# Reading a nanobody's interface with an SprT-like protein

The binder, a nanobody, covers a surface of helices, strands and loops on a bacterial SprT-like domain-containing protein. Structures and binding outcomes here are all predictions from modeling, not measurements.

Target sequence: MKKEGISLGELKKKLKKWQKNLLLNNWVISLKIVDFKRPDFCQSGDIKVDLKRKKATVLLTSRPFRDEEKVILHELVHLLLWDFDHFCERLALKHSRPMQGDHDKYFGKLEKQVSQLTEIYYFNYKKRTGSKT

Starting nanobody: QVQLQESGGGSVQPGGSLTLSCAASGYTDGIAAMGWFRQAPGKENEGVAAIELKFGVITYADSVKGRFTISRDNAKDTVYLRMNSLKPEDTAIYYCASAVSRRSERGRWSYWGQGTQVTVSS

Here is the predicted structure of the unmutated complex.
Amino acid sequence: MKKEGISLGELKKKLKKWQKNLLLNNWVISLKIVDFKRPDFCQSGDIKVDLKRKKATVLLTSRPFRDEEKVILHELVHLLLWDFDHFCERLALKHSRPMQGDHDKYFGKLEKQVSQLTEIYYFNYKKRTGSKT
Amino acid sequence: QVQLQESGGGSVQPGGSLTLSCAASGYTDGIAAMGWFRQAPGKENEGVAAIELKFGVITYADSVKGRFTISRDNAKDTVYLRMNSLKPEDTAIYYCASAVSRRSERGRWSYWGQGTQVTVSS
């Protein structure tokens, strides 16, 4: 099985496509390839958000992984939920007792929901476009 | 919440091989990554290998690169550590761990197994 790298230009096109599909046109969203440096951890992507300026940067790892388009979509779903998520996080953890894992429970539930929405958007988009080819 | 159960540990001569497995149960839908850590007597816990479950990013400690392989079973919440060319310095208790955040700044290994002993003796 031969694997070719996807160009930065192609990734930026996928970013713009999903930005429009998710109705995020009022955001300035850029994409960067980065080397996430934490030695005991692994991640495919991240997103940095500036709410005041409506600017965001999708980060993708330089390391090999699969489904770069889905990672872009996954990070954009985090952006869709950003304000609600961070409000809920602050509310849920404002009354936290010392280190009982409530933070981890919150992130686990958030990541599950983002992942499920990502699959839903991806499947329905591909089904519609596949049906019209 | 999440329960992790290691298996596959044992004793082997230098140069031998072992495969460890870690089965996750409970609330597994929120697991973002799983990893292997080890602790030798008198030493601090160190990361060995980790895998991001959804998209497959893998990290290895430099000391095990080329000898150890982490993999997962897509149909189960199970990860494996195939350990080849084992050395006496690989002797340790090996722990499976899971993380619920994909963000490196916030990533914590929140759930841990009980550990399985690997002994490599000459």
């Amino acid at each position: 099985m031969k694997k070719e790298g996807i160009s930065l230009g192609e990734l930026k096109k996928k970013l713009k496509k999903w930005q429009k599909n998710l109705l995020l046109n009022n955001w300035v969203i850029s994409l960067k390839i980065v080397d996430f440096k934490r030695p005991d951890f692994c991640q495919s992507g991240d997103i940095k958000v500036d709410l005041k300026r409506k600017k965001a940067t999708v980060l993708l790892t330089s390391r090999p992984f699969r489904d770069e388009e889905k990672v872009i979509l996954h990070e954009l779903v985090h952006l869709l939920l950003w304000d609600f998520d961070h409000f809920c996080e602050r509310l849920a953890l404002k009354h936290s007792r010392p280190m009982q894992g409530d933070h981890d429970k919150y992130f686990g539930k958030l990541e599950k929901q983002v992942s499920q929405l990502t699959e839903i958007y991806y499947f329905n988009y591909k089904k519609r476009t596949g049906s019209k080819t | 919440q999440v329960q992790l159960q290691e298996s596959g540990g044992g004793s082997v001569q230098p140069g031998g091989s072992l495969t460890l497995s870690c089965a996750a149960s409970g609330y597994t839908d929120g697991i973002a990554a799983m990893g292997w850590f080890r602790q030798a007597p008198g030493k601090e816990n160190e990361g060995v290998a980790a895998i991001e479950l959804k998209f497959g990013v893998i990290t290895y400690a430099d000391s095990v690169k080329g000898r150890f392989t982490i993999s997962r079973d897509n149909a189960k919440d199970t990860v494996y550590l195939r350990m080849n060319s084992l050395k006496p310095e690989d002797t340790a208790i090996y722990y499976c761990a899971s993380a619920v955040s994909r963000r490196s700044e916030r990533g914590r290994w929140s759930y841990w197994g009980q550990g399985t002993q690997v002994t490599v003796s000459s």

Numbering is sequential along each chain, with no antibody scheme. Each mutant is made from, and compared with, the working design, the best so far.

## 1. Positions 50 and 100

Is it favorable to combine A to K at position 50 (CDR2) with V to I at position 100 (CDR3)? A50 grazes target D40 and C42; V100 rests against target D104 and F107.

No, predicted binding is far worse, and both are dropped. No reliable bound structure emerges. Crowding by lysine is plausible, but neither substitution is tested alone.

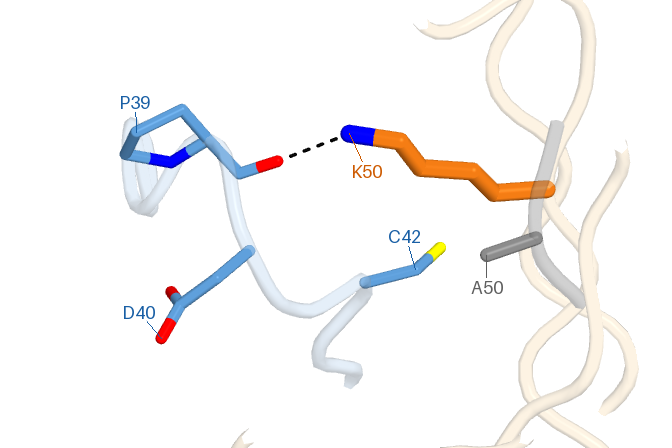
A to K at position 50 near target P39, D40 and C42, with the old side chain gray, the new orange and target residues blue. The close-ups each come from a single predicted structure, whose polar contacts are dashed; the text follows the consensus of the predictions, so the two can differ.

## 2. Positions 101 and 111

Does binding rise with S to Y at position 101 and Y to K at position 111? In CDR3, S101 brushes target F107, and Y111 has no stable contact.

Yes, it is predicted to rise, and both are kept. Y101 lies against target F107 and E111, while K111 stays unengaged. Binder R102 gains a salt bridge to target D104, though binder R103 leaves target W82. Aromatic packing probably helps.

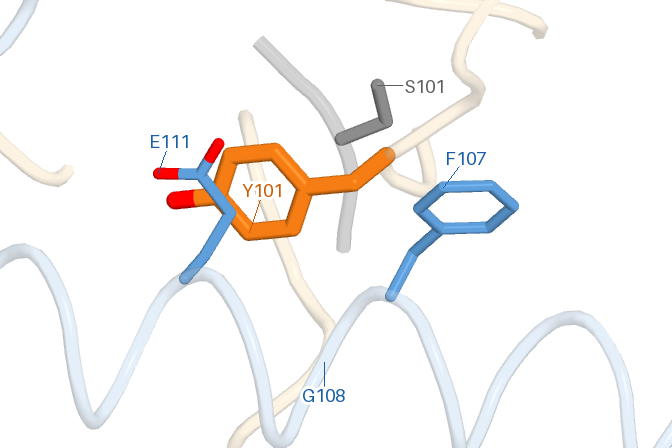
S to Y at position 101, with target F107, G108 and E111.

## 3. Positions 107 and 111

Is the binder improved by G to R at position 107 and K to Y at position 111? G107's backbone hydrogen-bonds to target R38; K111 holds nothing steadily.

It appears so in the model, and both carry forward. R107 loses that bond and only skims target F41 and Q43. The restored Y111 now packs against and hydrogen-bonds to target D104, which may explain the gain.

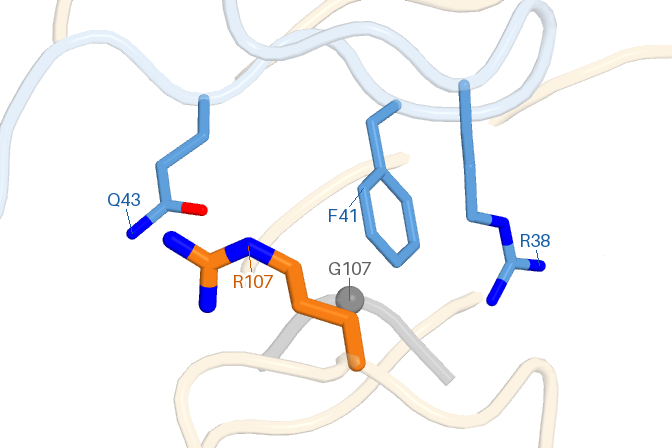
G to R at position 107, with target R38, F41 and Q43.

## 4. Position 54

Does K to R at position 54 gain or lose affinity? This CDR2 lysine leans on target H74 and hydrogen-bonds to target S115.

Likely neither: predicted affinity holds, and lysine stays. R54 hydrogen-bonds to target H74 and forms salt bridges with E75 and E111. Losing the S115 bond, and one from binder T59 to target R63, may offset this.

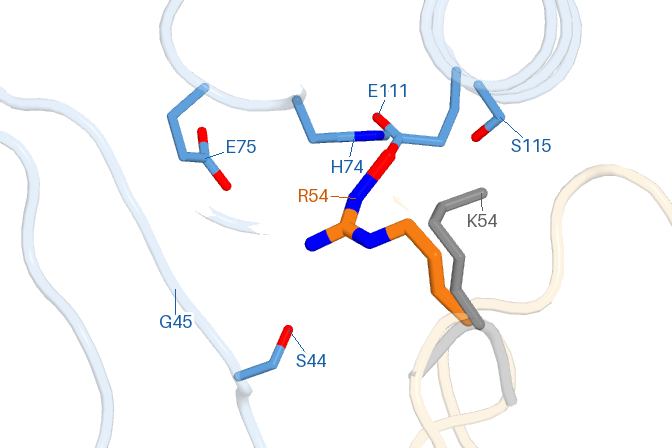
K to R at position 54, with target H74, E75, E111 and S115.

## 5. Positions 52 and 101

Do E to L at position 52 and Y to S at position 101 damage the interface? E52, in CDR2, meets target Q43 and hydrogen-bonds to S44, including its backbone. Y101 covers target F107 and E111.

Yes, predicted binding suffers greatly, and both are discarded. The model finds no dependable complex. Leucine cannot replace the side-chain hydrogen bonds, and serine lacks the ring, so both may contribute.

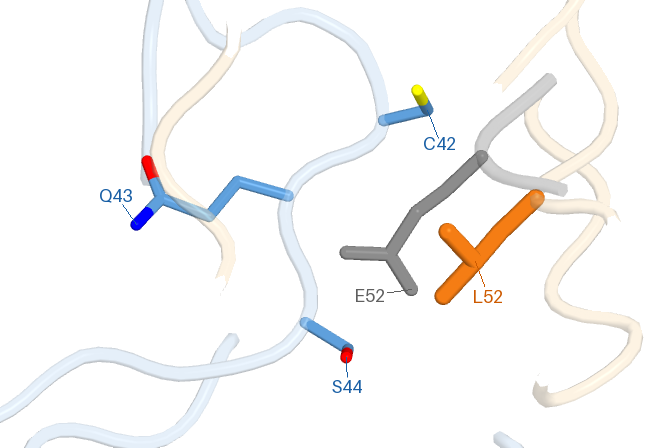
E to L at position 52, with target C42, Q43 and S44.

## 6. Position 33

Is A to S at position 33 favorable? This CDR1 alanine lies at the edge of contact with target C42.

Yes, the prediction is favorable, and serine is kept. S33 makes equally faint contact. Binder Y27 reaches target G108 while binder V100 eases off target D104, but these shifts offer no clear explanation.

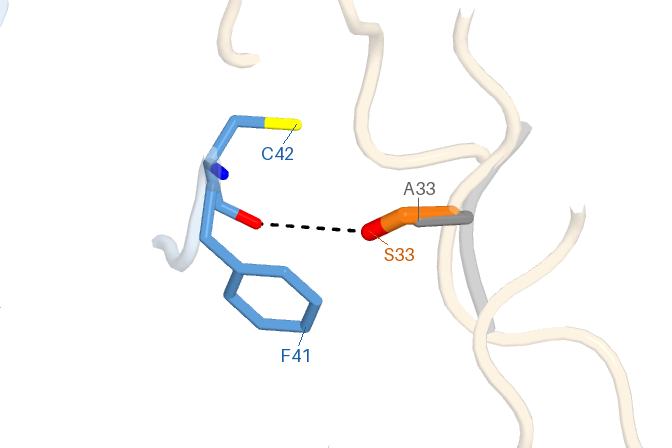
A to S at position 33, with target F41 and C42.

## 7. Position 52

Does binding rise after E to G at position 52? The glutamate sits along target C42, Q43 and S44, hydrogen-bonding to the last.

No, predicted binding falls, so E52 stays. Glycine scarcely reaches target C42, although binder R107 now contacts target Q43. The lost packing and hydrogen bonds probably account for the decline.

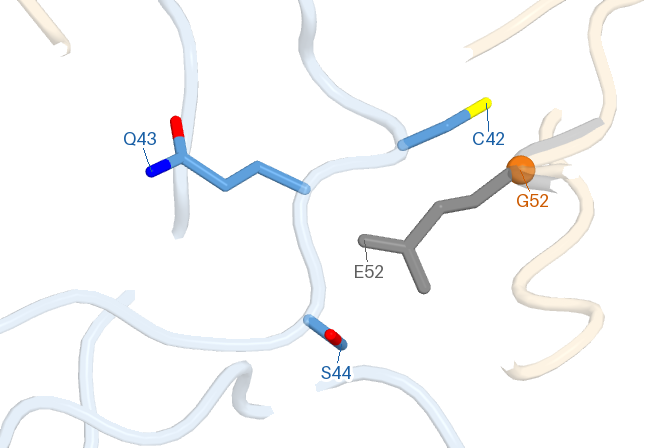
E to G at position 52, with target C42, Q43 and S44.

## 8. Position 101

Does Y to K at position 101 improve the binder? The tyrosine spans target F107 and E111.

It appears not; modeled binding worsens, and Y101 remains. K101 forms a salt bridge with target E111 but abandons F107, and binder K54 loses target H74 and S115. The ring seems worth more here than a charge pair.

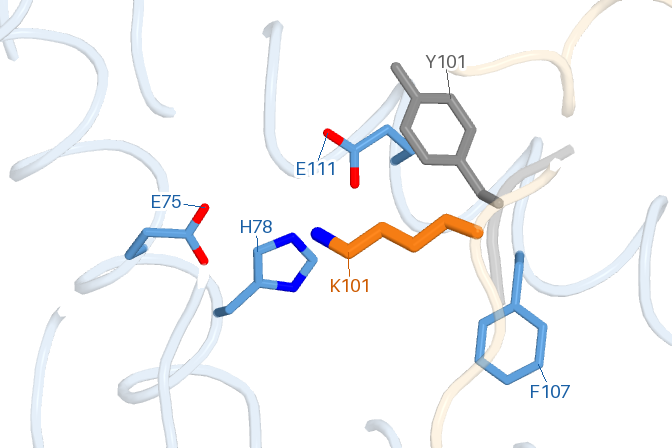
Y to K at position 101, with target E75, H78, F107 and E111.

## 9. Position 100

Will affinity go up or down with V to P at position 100? By now, the valine only grazes target D104.

It is predicted to go up, and proline joins the working design. P100 settles against target D104. Its ring restricts the backbone and may steady CDR3 in a suitable shape.

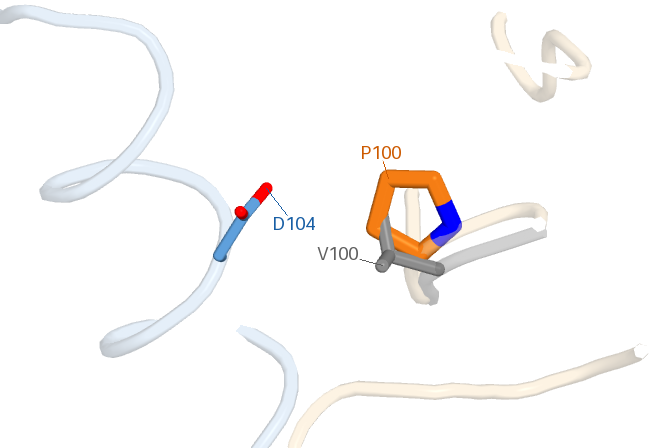
V to P at position 100, with target D104.

## 10. Positions 29 and 54

Is the interface harmed by D to E at position 29 and K to P at position 54? D29, in CDR1, forms a salt bridge with target K112; K54 engages target H74 and S115.

Yes, predicted binding is much weaker, and neither is kept. E29 pairs with target K109 and K112, but P54 nearly loses both partners, and binder Y111 loses a hydrogen bond to target Q100. Proline is the likelier cause, being short and potentially distorting CDR2.

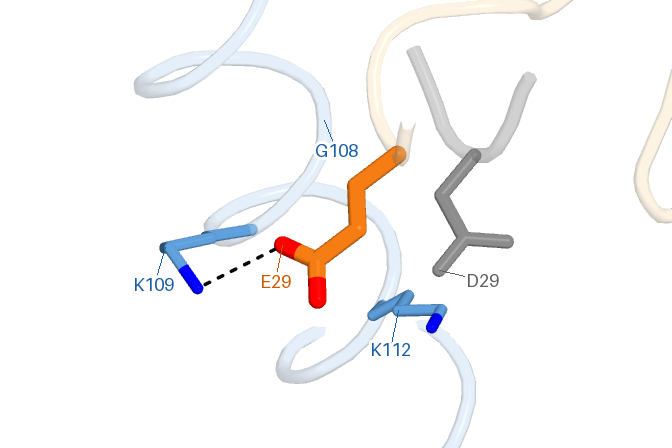
D to E at position 29, with target G108, K109 and K112.

## 11. Positions 100 and 102

Is P to R at position 100 favorable alongside R to L at position 102? P100 touches target D104. R102 forms a salt bridge with that aspartate, hydrogen-bonds to target Q100's backbone and lies against target H103 and F107.

No, the pair is predicted to be highly unfavorable and is dropped. R100 takes over the salt bridge and contacts target Q100 and H103, while L102 merely brushes H103. Losing R102's network, proline's rigidity or both may be responsible.

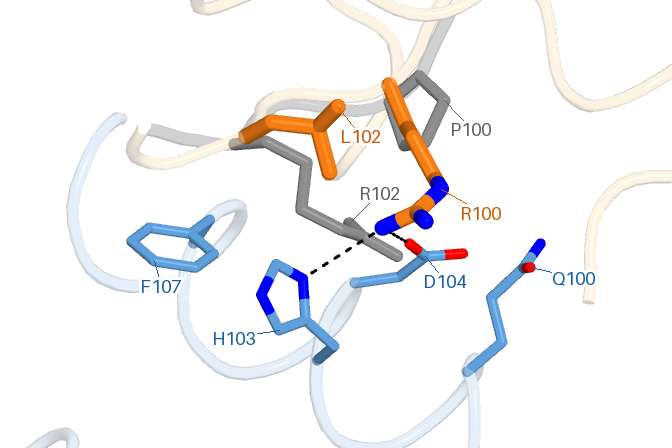
P to R at position 100 and R to L at position 102, with target Q100, H103, D104 and F107.

## 12. Position 107

Does R to Y at position 107 raise binding? The arginine makes glancing contact with target Q43.

No, predicted binding stays about level, so R107 remains. Y107 packs against target F41, and framework residue F37 meets target D40. These contacts apparently add little.

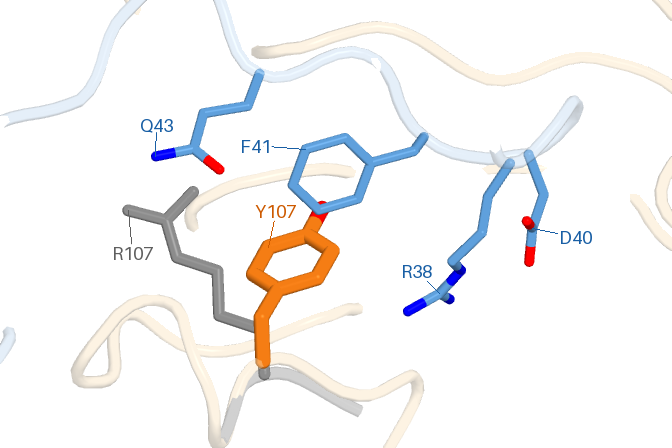
R to Y at position 107, with target R38, D40, F41 and Q43.

## 13. Positions 30, 54 and 99

Is the binder improved by G to S at position 30, K to R at position 54 and A to I at position 99? G30 (CDR1) skims target D104 and G108, K54 holds target H74 and S115, and A99 (CDR3) lacks a steady partner.

The prediction suggests so, and all three are kept. S30 packs against target D104, and I99 against target D40. R54 retains lysine's partners and adds a salt bridge to target E111. Binder S33 and R107 also engage target D40, while binder P100 leaves target D104. Better enclosure of D40 may help, but no substitution earns sole credit.

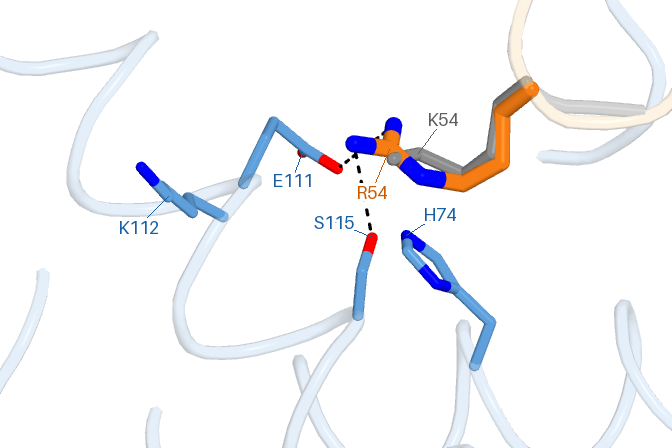
K to R at position 54, with target H74, E111, K112 and S115.

## 14. Position 110

Is affinity gained or lost with S to R at position 110? This CDR3 serine hardly reaches target Q100.

Probably neither; modeled affinity is similar, and serine stays. R110 packs against and hydrogen-bonds to target Q100, but binder Y111 loses those same interactions. One partner seems simply to replace another.

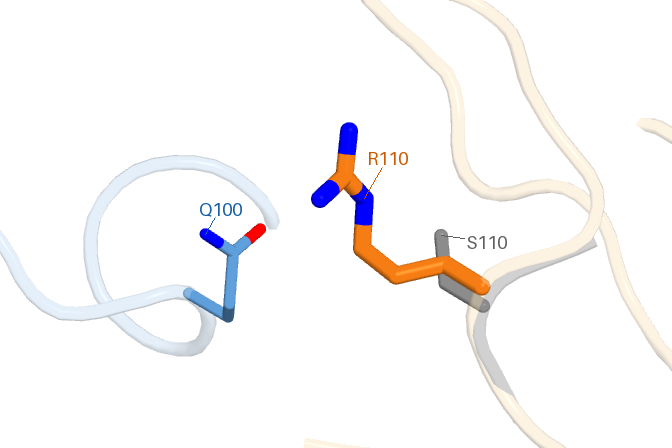
S to R at position 110, with target Q100.

## 15. Positions 27 and 110

Do Y to K at position 27 and S to E at position 110 damage the interface? Y27, in CDR1, rests on target D104 and K105; S110 brushes target Q100.

Yes, binding is expected to suffer, and both are dropped. Neither new residue makes lasting contact, and binder R102 and Y111 lose hydrogen bonds to target Q100. Lost tyrosine packing and repulsion between binder E110 and target D104 are possible causes.

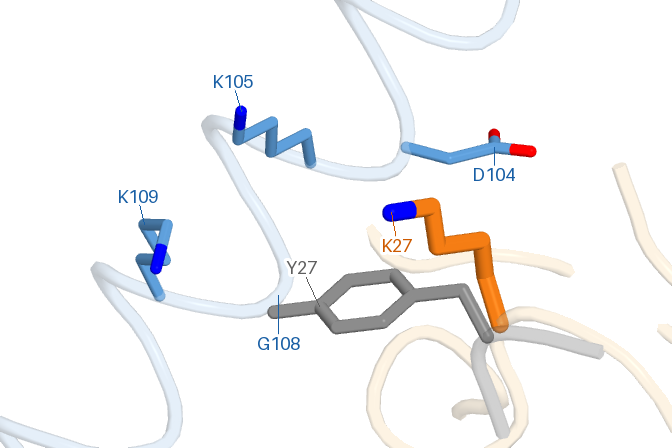
Y to K at position 27, with target D104, K105, G108 and K109.

## What the target wants

Mutant 13 is the best overall, with a confidently modeled interface and far better predicted binding than the start. Its new residues are S30, S33, R54, I99, P100, Y101 and R107.

Final nanobody: QVQLQESGGGSVQPGGSLTLSCAASGYTDSIASMGWFRQAPGKENEGVAAIELRFGVITYADSVKGRFTISRDNAKDTVYLRMNSLKPEDTAIYYCASIPYRRSERRRWSYWGQGTQVTVSS

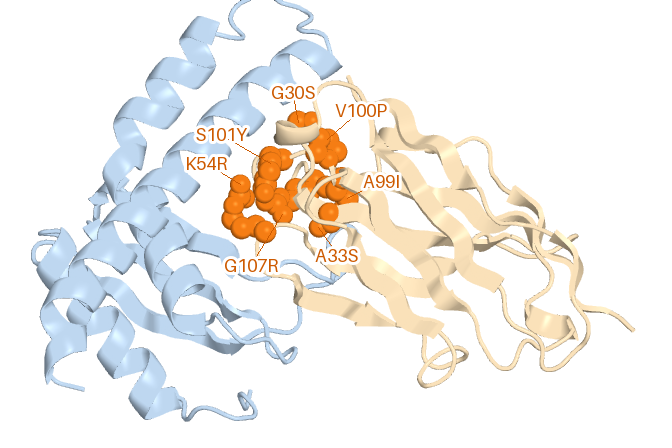
The final complex, with the target pale blue, the binder pale orange and side chains differing from the start as orange spheres.

In CDR2, the predictions favor glutamate at 52 to hydrogen-bond with target S44, and a long basic side chain at 54 beside target H74 and S115. Binder F55 and V57, never varied, pack broadly around target S44 and F65.

In CDR3, they favor proline at 100 and tyrosine at 101 against target F107. Binder R102, Y111, Y27 and S30 surround target D104, while binder S33, I99 and R107 meet target D40. An acid at 29 pairs with target K112.

The predictions argue against glycine at 52 and lysine at 101. Lysine at 50 or 27, leucine at 52 or 102 and proline at 54 are also suspect, though tested only in pairs. A new salt bridge is no guarantee of better predicted binding when existing contacts are lost.